User: Here are the two chains. The target is a DUF1249 domain-containing protein from Gammaproteobacteria, and the binder is a nanobody of 113 residues.
Target: MSHTIQRRHIHDLRRLHEVNYQLVMQLIPDMLNMGDAAVSRVREGDDLHLQIIERSPYTTALSLTHHFQAGSIRLPVPDLWLRVYHDVCVAEAIAQLDGNSPAHARAYDWHEGLDTDIKRKLNIFTEKWLRHCLQQGHSFHS
Starting nanobody: DVQLVESGGGLVQPGGSLRLSCAASESLLVIYYMAWYRQGPGEQRELVAVIMRGDSTVYADSVKGRFTISRDNAKNMVYLLMSNLRPEDTAVYYCNRLGFDPWGQGTQVTVSS

A model of the two together, with the target as the first chain:
């Protein structure tokens, strides 16, 4: 009886970061024990590329990039940068970049310049995108 | 959620020009990649043009040199300027975030003599 709980619209930033942690750890279950680069391929969809950018004792920074192709158009987008805080079980989207941007290493600086509402909307997009990747069958198992 | 409303379609003669508009319900700084798609009768949607952060653009081969995608972040608008239109450009045109839901209703472009 308890279990017709509908998925709530996620509109506060802390809860959104908790949901994104759950999604990214479902997508990348061996994050702490895998190599720094991997590719997930699915039968009916674009490849998903993972790059671990930084490993710290409690934090992992990573990028996830589709190699999108539609007809004659080929783009490495979206290129999402995430910071995963393992000690508190949250994940924060810190950038949405194109793969050709010289500012990859500066995604943290860009993120710090955004107001809270824009940060929230970036992380709402990220939640929808992570669910889409999982629904397509993407996973990074070691 | 982002809402996208397309407008500016209509009936135009071959060789003519038309400018499509797409109004976005939220800041385009969050919507880094915007695209135009089109769907002809009985066809699947096809990607026509993409505009990215920094206003770099990519086009399908069938429209290169004839179509121009642009945007105005202050007004939350994306545009498609279509020139030298051909009957095969007849389609419903959609503005979208690289295939992600939701889709707008689109705007009909008909190129006919």
């Amino acid at each position: 009886m308890s279990h017709t709980i509908q998925r709530r619209h996620i509109h506060d930033l802390r809860r959104l970061h908790e949901v994104n942690y759950q999604l990214v750890m479902q997508l990348i279950p061996d994050m702490l024990n895998m190599g720094d680069a991997a590719v997930s391929r699915v039968r009916e969809g674009d490849d998903l590329h993972l790059q671990i950018i930084e490993r710290s004792p409690y934090t992992t920074a990573l990028s996830l990039t589709h190699h999108f192709q539609a007809g004659s158009i080929r783009l490495p987008v979206p290129d999402l940068w995430l910071r995963v805080y393992h000690d508190v079980c949250v994940a924060e989207a810190i950038a949405q970049l194109d793969g050709n941007s010289p500012a990859h290493a500066r995604a943290y600086d860009w993120h710090e310049g955004l107001d809270t509402d824009i940060k929230r909307k970036l992380n709402i997009f990220t939640e929808k995108w992570l669910r889409h990747c999982l629904q397509q069958g993407h996973s990074f198992h070691s | 959620d982002v809402q996208l409303v397309e407008s500016g379609g209509g009936l135009v003669q071959p060789g003519g020009s038309l400018r499509l508009s797409c109004a976005a319900s939220e800041s385009l700084l969050v919507i880094y990649y915007m695209a135009w798609y089109r769907q002809g009768p009985g066809e699947q949607r096809e990607l026509v043009a993409v505009i990215m952060r920094g206003d770099s653009t990519v086009y399908a081969d069938s429209v290169k040199g004839r179509f121009t995608i642009s945007r105005d972040n202050a007004k939350n608008m994306v545009y498609l300027l279509m020139s030298n239109l051909r009957p095969e450009d007849t389609a419903v045109y959609y503005c979208n975030r690289l295939g992600f839901d939701p889709w707008g209703q689109g705007t009909q472009v008909t190129v006919s003599s």
Where does the nanobody sit?

Model: Residues are numbered sequentially along each chain, not by an antibody scheme. Every structure and every outcome discussed here comes from computation, not from a laboratory measurement. In the starting model, the binder's CDR1 lies by a target helix: V30 packs against I118 and K121, and E26 forms a salt bridge with K121. Y32 meets the target's Q96, and Y33 meets V77 and P78. CDR2 and framework residue L47 cover strand residues F68, A70, I73 and L75. In CDR3, L98 rests on F68 and V77, while F100 reaches F125 and W129.

User: Trial 1 makes three substitutions: Y33→G in CDR1, and R53→K and V58→F in CDR2. How does it fare?

Model: It ranks worse than the starting design, which stays the working design. Before the change, Y33 covers V77 and P78, R53 lies on W110, and V58 packs on I73 and L75. The model gives no reliable placement for the replacements. Glycine has no side chain with which to cover V77 and P78, which may contribute, but the trial cannot separate the three effects.

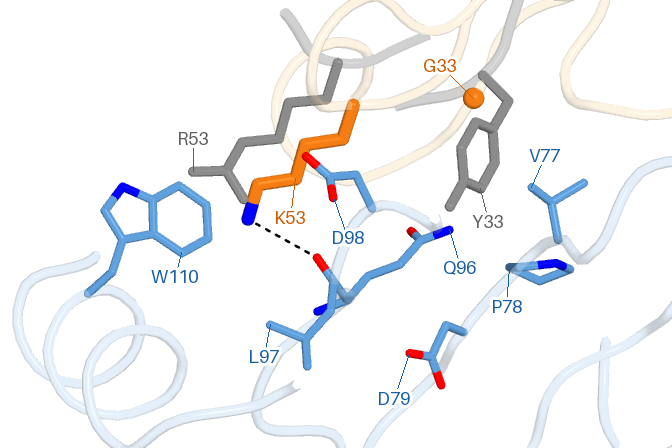
Close-up of R53→K and Y33→G, with the old side chains gray, the new ones orange and target residues, including V77, P78 and W110, blue. In every panel, a dashed line is a polar contact in that particular model; a bond that most other predictions lack is treated as absent in the text.

User: Trial 2 is V30→S, in CDR1 beside the helix. What does the smaller, polar side chain do?

Model: Predicted binding is weaker, so V30 stays. Valine packs on the target's I118 and K121; serine's position is not predicted confidently. A likely reason is that serine offers less greasy surface to I118.

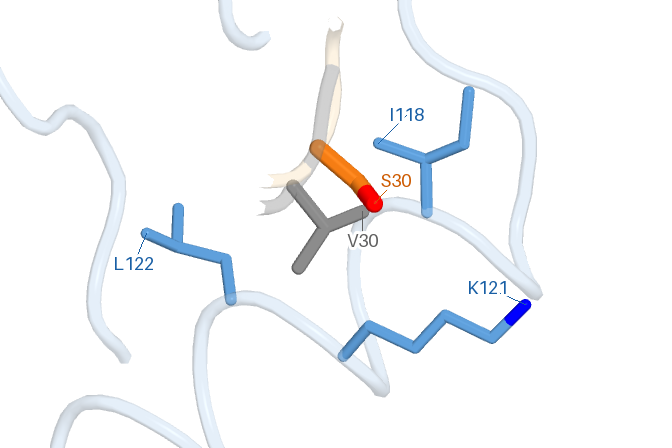
Close-up of V30→S near target residues I118, K121 and L122.

User: Trial 3 puts a long, positive side chain at the same place: V30→R. And now?

Model: Computed binding goes down, and the working design is unchanged. Valine's contacts with I118 and K121 are again the ones at stake, and arginine's pose is uncertain. Arginine probably suits this spot poorly because it brings positive charge towards K121, which is also positive.

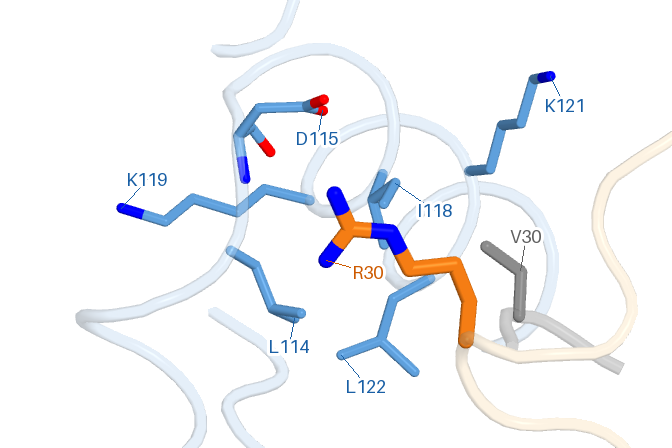
Close-up of V30→R, laid onto the earlier design's pose, near target residues I118, K121 and L122.

User: Trial 4 stays hydrophobic but goes larger, with V30→F. Does that rank differently?

Model: It too ranks worse than the working design, so valine remains. Phenylalanine is greasy like valine, so polarity cannot be the whole story at position 30. Its bulk may not fit beside I118 and K121, though the model gives no dependable pose to confirm that.

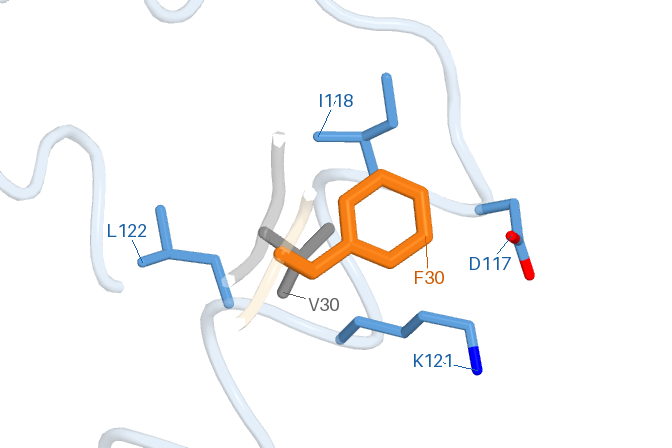
Close-up of V30→F near target residues I118, K121 and L122.

User: Trial 5 moves to the start of CDR1, with E26→Y. What is the result?

Model: Predicted binding is weaker, and E26 is kept. Glutamate packs on the target's K121 and pairs with its charge. Tyrosine carries no negative charge to replace that salt bridge, which is the probable cost; where its ring goes is unclear.

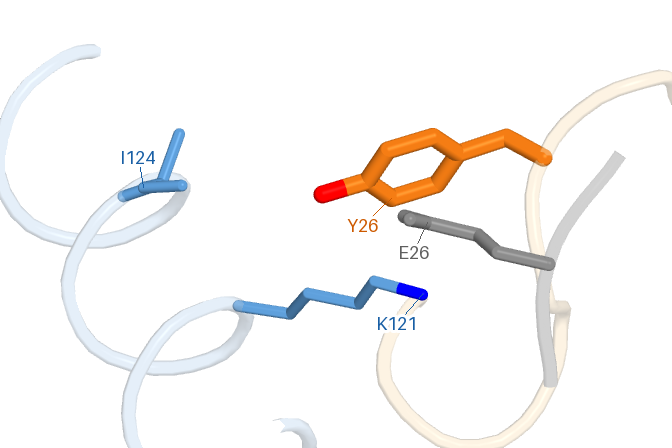
Close-up of E26→Y near target residues K121 and I124.

User: Trial 6 is Y33→K, exchanging an aromatic ring for a flexible, charged chain. What changes?

Model: Almost nothing in the ranking: it comes out about level with the working design and is not carried forward. The contacts do change. Y33 packs on V77 and P78, whereas the K33 side chain hydrogen-bonds to the backbone of P76, and K33's own backbone bonds to Q96. The pose shifts, R53 gains a backbone hydrogen bond to D98, and L98 loses F68. The new polar contacts may roughly offset the lost packing.

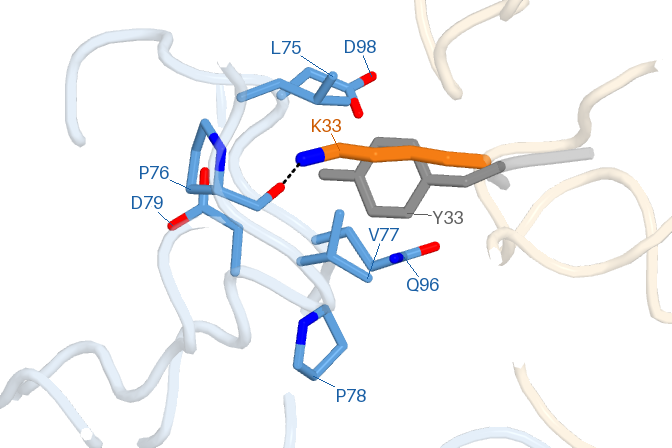
Close-up of Y33→K near target residues P76, V77, P78 and Q96.

User: Trial 7 is next door: Y32→R. Does a positive charge work there?

Model: Computed binding goes down, so Y32 stays. The tyrosine packs on the target's Q96, and the model cannot settle where arginine sits. Losing the aromatic ring is one plausible cost.

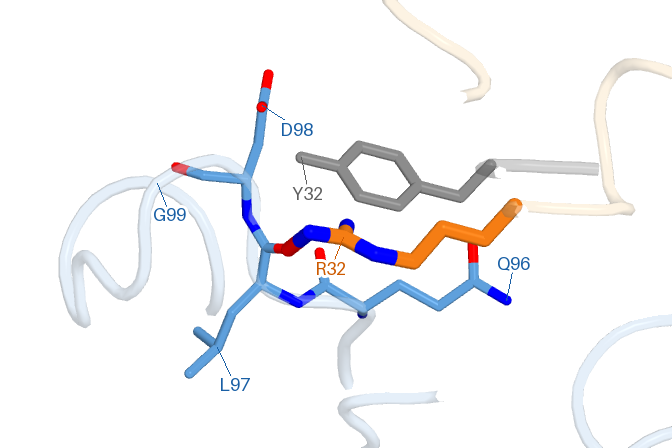
Close-up of Y32→R near target residues Q96, L97 and D98.

User: Trial 8 is I31→F. Isoleucine 31 has no steady contact with the target in the working design. What does the aromatic ring do?

Model: It ranks better, and F31 is carried forward in the new working design. F31 packs on Q96, K121, L122 and F125, and its backbone hydrogen-bonds to Q96. As the pose shifts, L28 gains K121, R53 gains Q96, and Y33 trades P78 for a hydrogen bond to D98. The salt bridge from D1 to K128 is lost, as is F100's contact with F125. The broad, greasy ring probably fills this patch better than isoleucine.

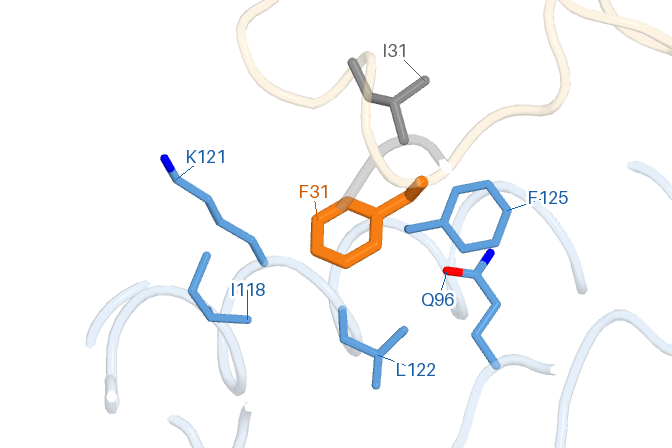
Close-up of I31→F near target residues Q96, K121, L122 and F125.

User: Trial 9 is G54→N in CDR2, on the design with F31. Better, worse or neither?

Model: Neither: it ranks about the same, and G54 is retained. The glycine's backbone hydrogen-bonds to the target's D98 and Y108, while N54 has no steady contact. The contacts do not explain why losing those bonds costs so little.

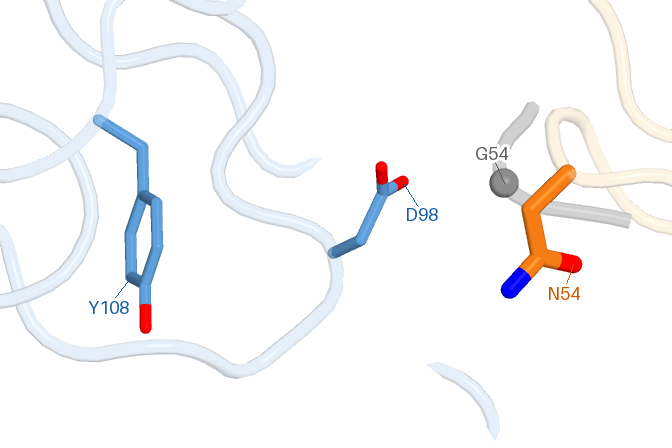
Close-up of G54→N near target residues D98 and Y108.

User: Trial 10 combines F31→M in CDR1 with L98→F and F100→L in CDR3. What comes of swapping these hydrophobic residues?

Model: The combination ranks worse, so none of it is kept. M31 has no steady contact where F31 had several. F98 packs on V77 and P78 instead of F68, and L100 touches F125 and H132 instead of W129 and H132. The pose also shifts, costing L28 its contact with K121 and Y33 its bond to D98. Loss of the ring at 31 may matter, but the three effects are not separated.

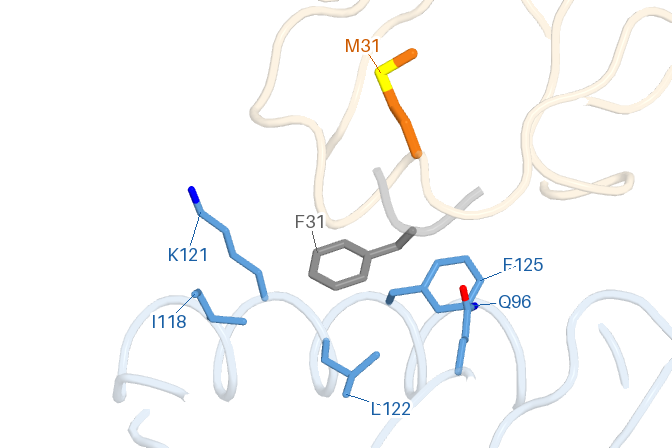
Close-up of F31→M near target residues Q96, K121, L122 and F125.

User: Trial 11 is M52→K, in CDR2 near L75 and D98. Is a charge tolerated here?

Model: Predicted binding is stronger, and K52 joins F31 in the working design. M52 packs on L75; K52 packs on D98 instead. Lysine's positive charge probably suits that negative target residue.

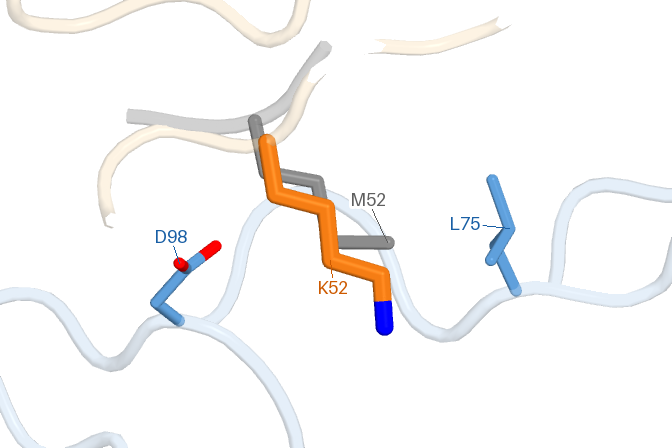
Close-up of M52→K near target residues L75 and D98.

User: Trial 12 is L28→D, facing the lysines of the target helix. Does opposite charge help here too?

Model: Not by itself: it ranks worse, and L28 stays. Leucine packs on K121, while D28 makes only slight contact with K128. R53 gains a salt bridge with D98 and a side-chain hydrogen bond to the backbone of Q96, yet the ranking still falls. The likely cost is leucine's packing, given up without a firm charge pair in return.

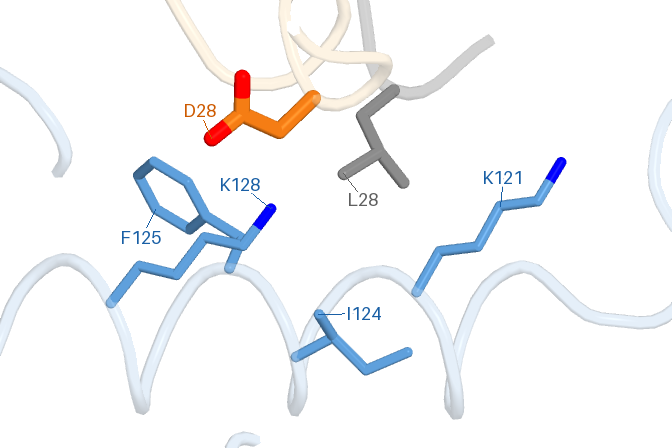
Close-up of L28→D near target residues K121, F125 and K128.

User: Trial 13 is F31→D. What does a negative charge do in the ring's place?

Model: Computed binding goes down by a wide margin, and F31 remains. The ring's contacts with Q96, Y108, I118, K121, L122 and F125 all vanish, along with the backbone bond to Q96. The pose shifts, leaving R97 near the like-charged K128. A small, charged side chain is probably a poor substitute for a ring among L122, I118 and F125.

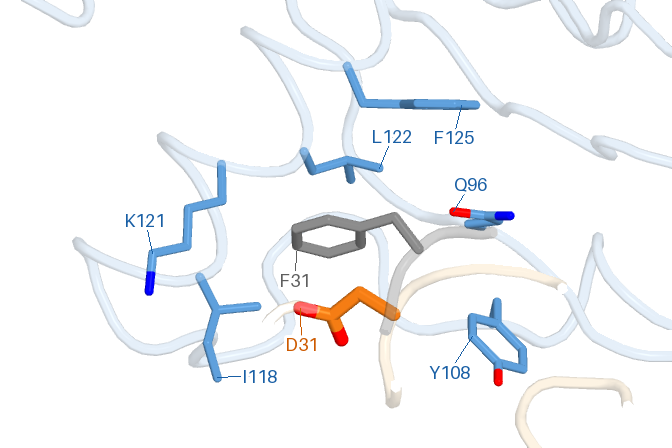
Close-up of F31→D near target residues Q96, I118, L122 and F125.

User: Trial 14 combines L28→D, G54→N and G99→L, the last in CDR3. The first two have been tried alone. How do they do together?

Model: Together they rank better, and all three are carried forward. D28 now forms a salt bridge with K128. N54 only grazes D98, without the glycine's backbone bond. L99 packs on D46, H66, F68 and V77, and its backbone hydrogen-bonds to H132, where G99 had no steady contact. Y33 and R53 also gain contact with D98. L99's greasy surface may help, but no trial isolates it, so the credit stays shared.

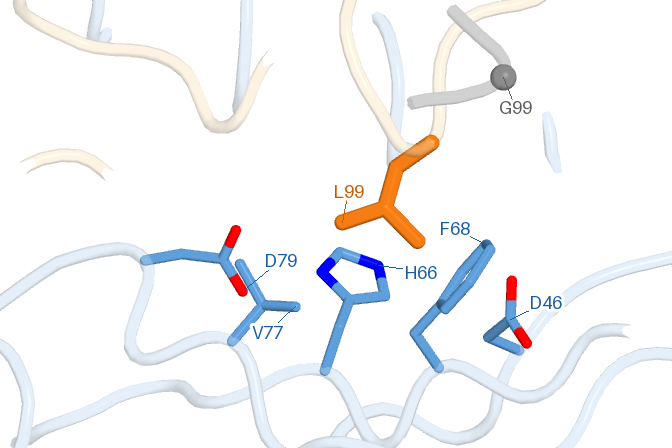
Close-up of G99→L, with the old binder laid onto the new pose, near target residues D46, H66, F68 and V77.

User: Trial 15 restores four starting residues at once: F31→I, K52→M, N54→G and L99→G. D28 stays. What happens?

Model: It ranks far worse, so the working design keeps F31, K52, N54 and L99. I31 and G99 have no steady contact, so the packing and backbone bonds of F31 and L99 are gone. M52 still touches D98, as does G54 lightly. The pose shifts: D28 swaps its K128 salt bridge for packing on K121, and R53 loses its salt bridge with D98. Lost hydrophobic surface is a reasonable suspect, but the four reversals cannot be ranked.

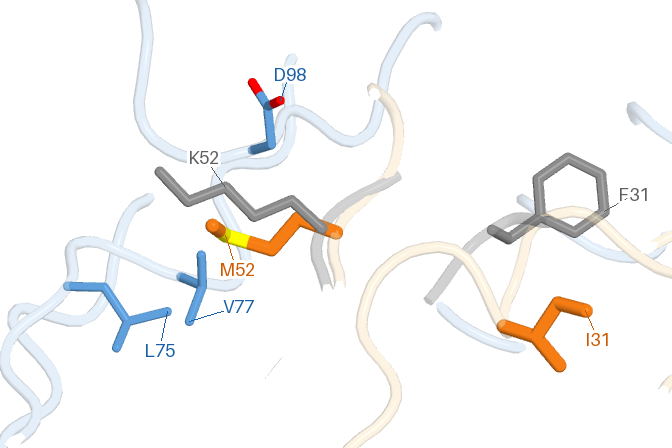
Close-up of F31→I and K52→M, with the old binder laid onto the new pose, near target residues L75, V77 and D98.

User: Trial 16 makes R53→T, D55→G and T57→A in CDR2, plus D101→E in CDR3. What does this set do?

Model: Predicted binding is stronger, and all four are carried forward. R53 gives up a salt bridge with D98, packing on Q96 and a bond to the backbone of P78; T53 keeps a hydrogen bond to D98. Positions 55, 57 and 101 have no steady target contact before or after. Elsewhere, D28 moves its salt bridge from K128 to K121, F31 gains I118, E26 loses K128 and L99 loses D46. These contacts do not clearly explain the gain, nor which substitution drives it.

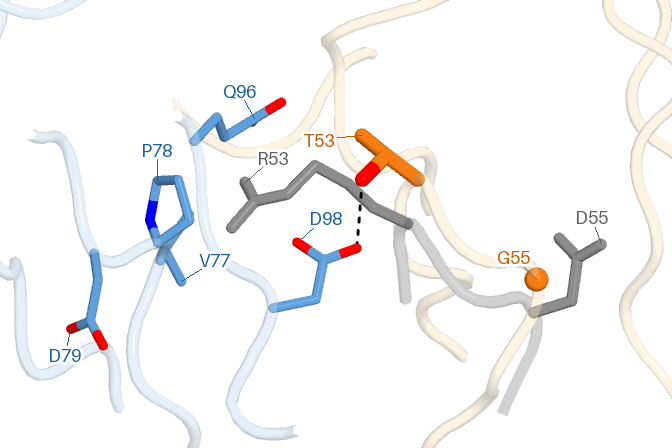
Close-up of R53→T and D55→G near target residues P78, Q96 and D98.

User: Trial 17 is K52→T with L99→R and F100→L. Where does that land?

Model: Far below the working design, so none of the three is adopted. T52 loses K52's contacts with L75 and D98. R99 gains a salt bridge with D46 and keeps F68 and H132, but loses V77. L100 holds only H132, where F100 also packs on F125, K128 and W129. New contacts to P76 and L75 from Y33, V50 and V58 do not rescue the ranking. The smaller surface at position 100 may contribute, but the trial leaves the blame shared.

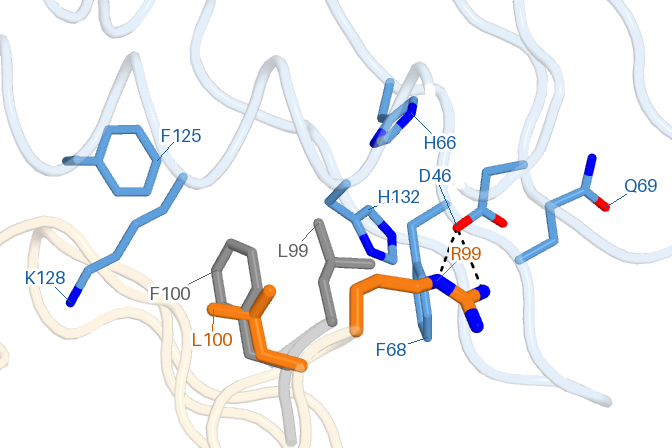
Close-up of L99→R and F100→L near target residues D46, F68, F125, K128 and H132.

User: Which design is best overall, then?

Model: The one from trial 16, which ranks far better than the start. It carries L28→D, I31→F, M52→K, R53→T, G54→N, D55→G, T57→A, G99→L and D101→E. Its modelled interface is only moderately confident.
Final nanobody: DVQLVESGGGLVQPGGSLRLSCAASESDLVFYYMAWYRQGPGEQRELVAVIKTNGSAVYADSVKGRFTISRDNAKNMVYLLMSNLRPEDTAVYYCNRLLFEPWGQGTQVTVSS

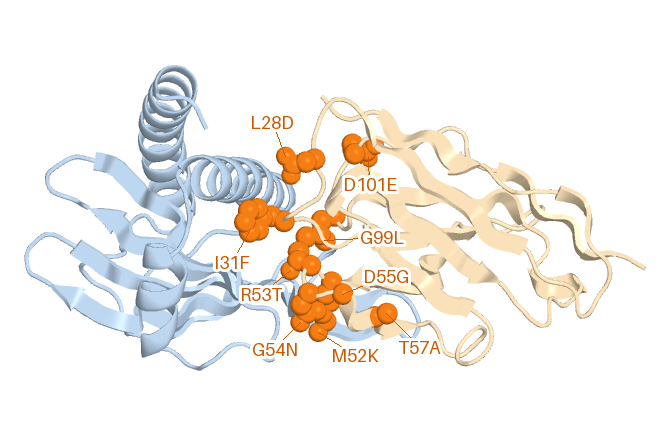
The whole final complex, with the target pale blue, the binder pale orange and the side chains that differ from the start shown as orange spheres.

User: What does this target want from a binder?

Model: The predictions favor an aromatic ring at binder position 31, over Q96, K121, L122 and F125. Phenylalanine improves on isoleucine there, and aspartate is strongly disfavored. At position 30, keep valine: serine, arginine and phenylalanine all rank worse. Keep Y32 rather than arginine; Y33 is less strict, since lysine ranks about level.

Near the target's D98, lysine at 52 is favored over methionine, and threonine at 53 appears in the best design, though only as part of a group. Near K121 and K128, acids need context: E26 is better than tyrosine, but D28 ranks worse alone and better only alongside N54 and L99.

In CDR3, the best model uses L98, L99 and F100 as a hydrophobic surface over F68, V77, F125 and W129. Replacements there rank worse, but always in combinations, so that lesson is tentative. Avoid giving up greasy surface for a charge unless the model shows a firm partner for it, and even then test the change alone.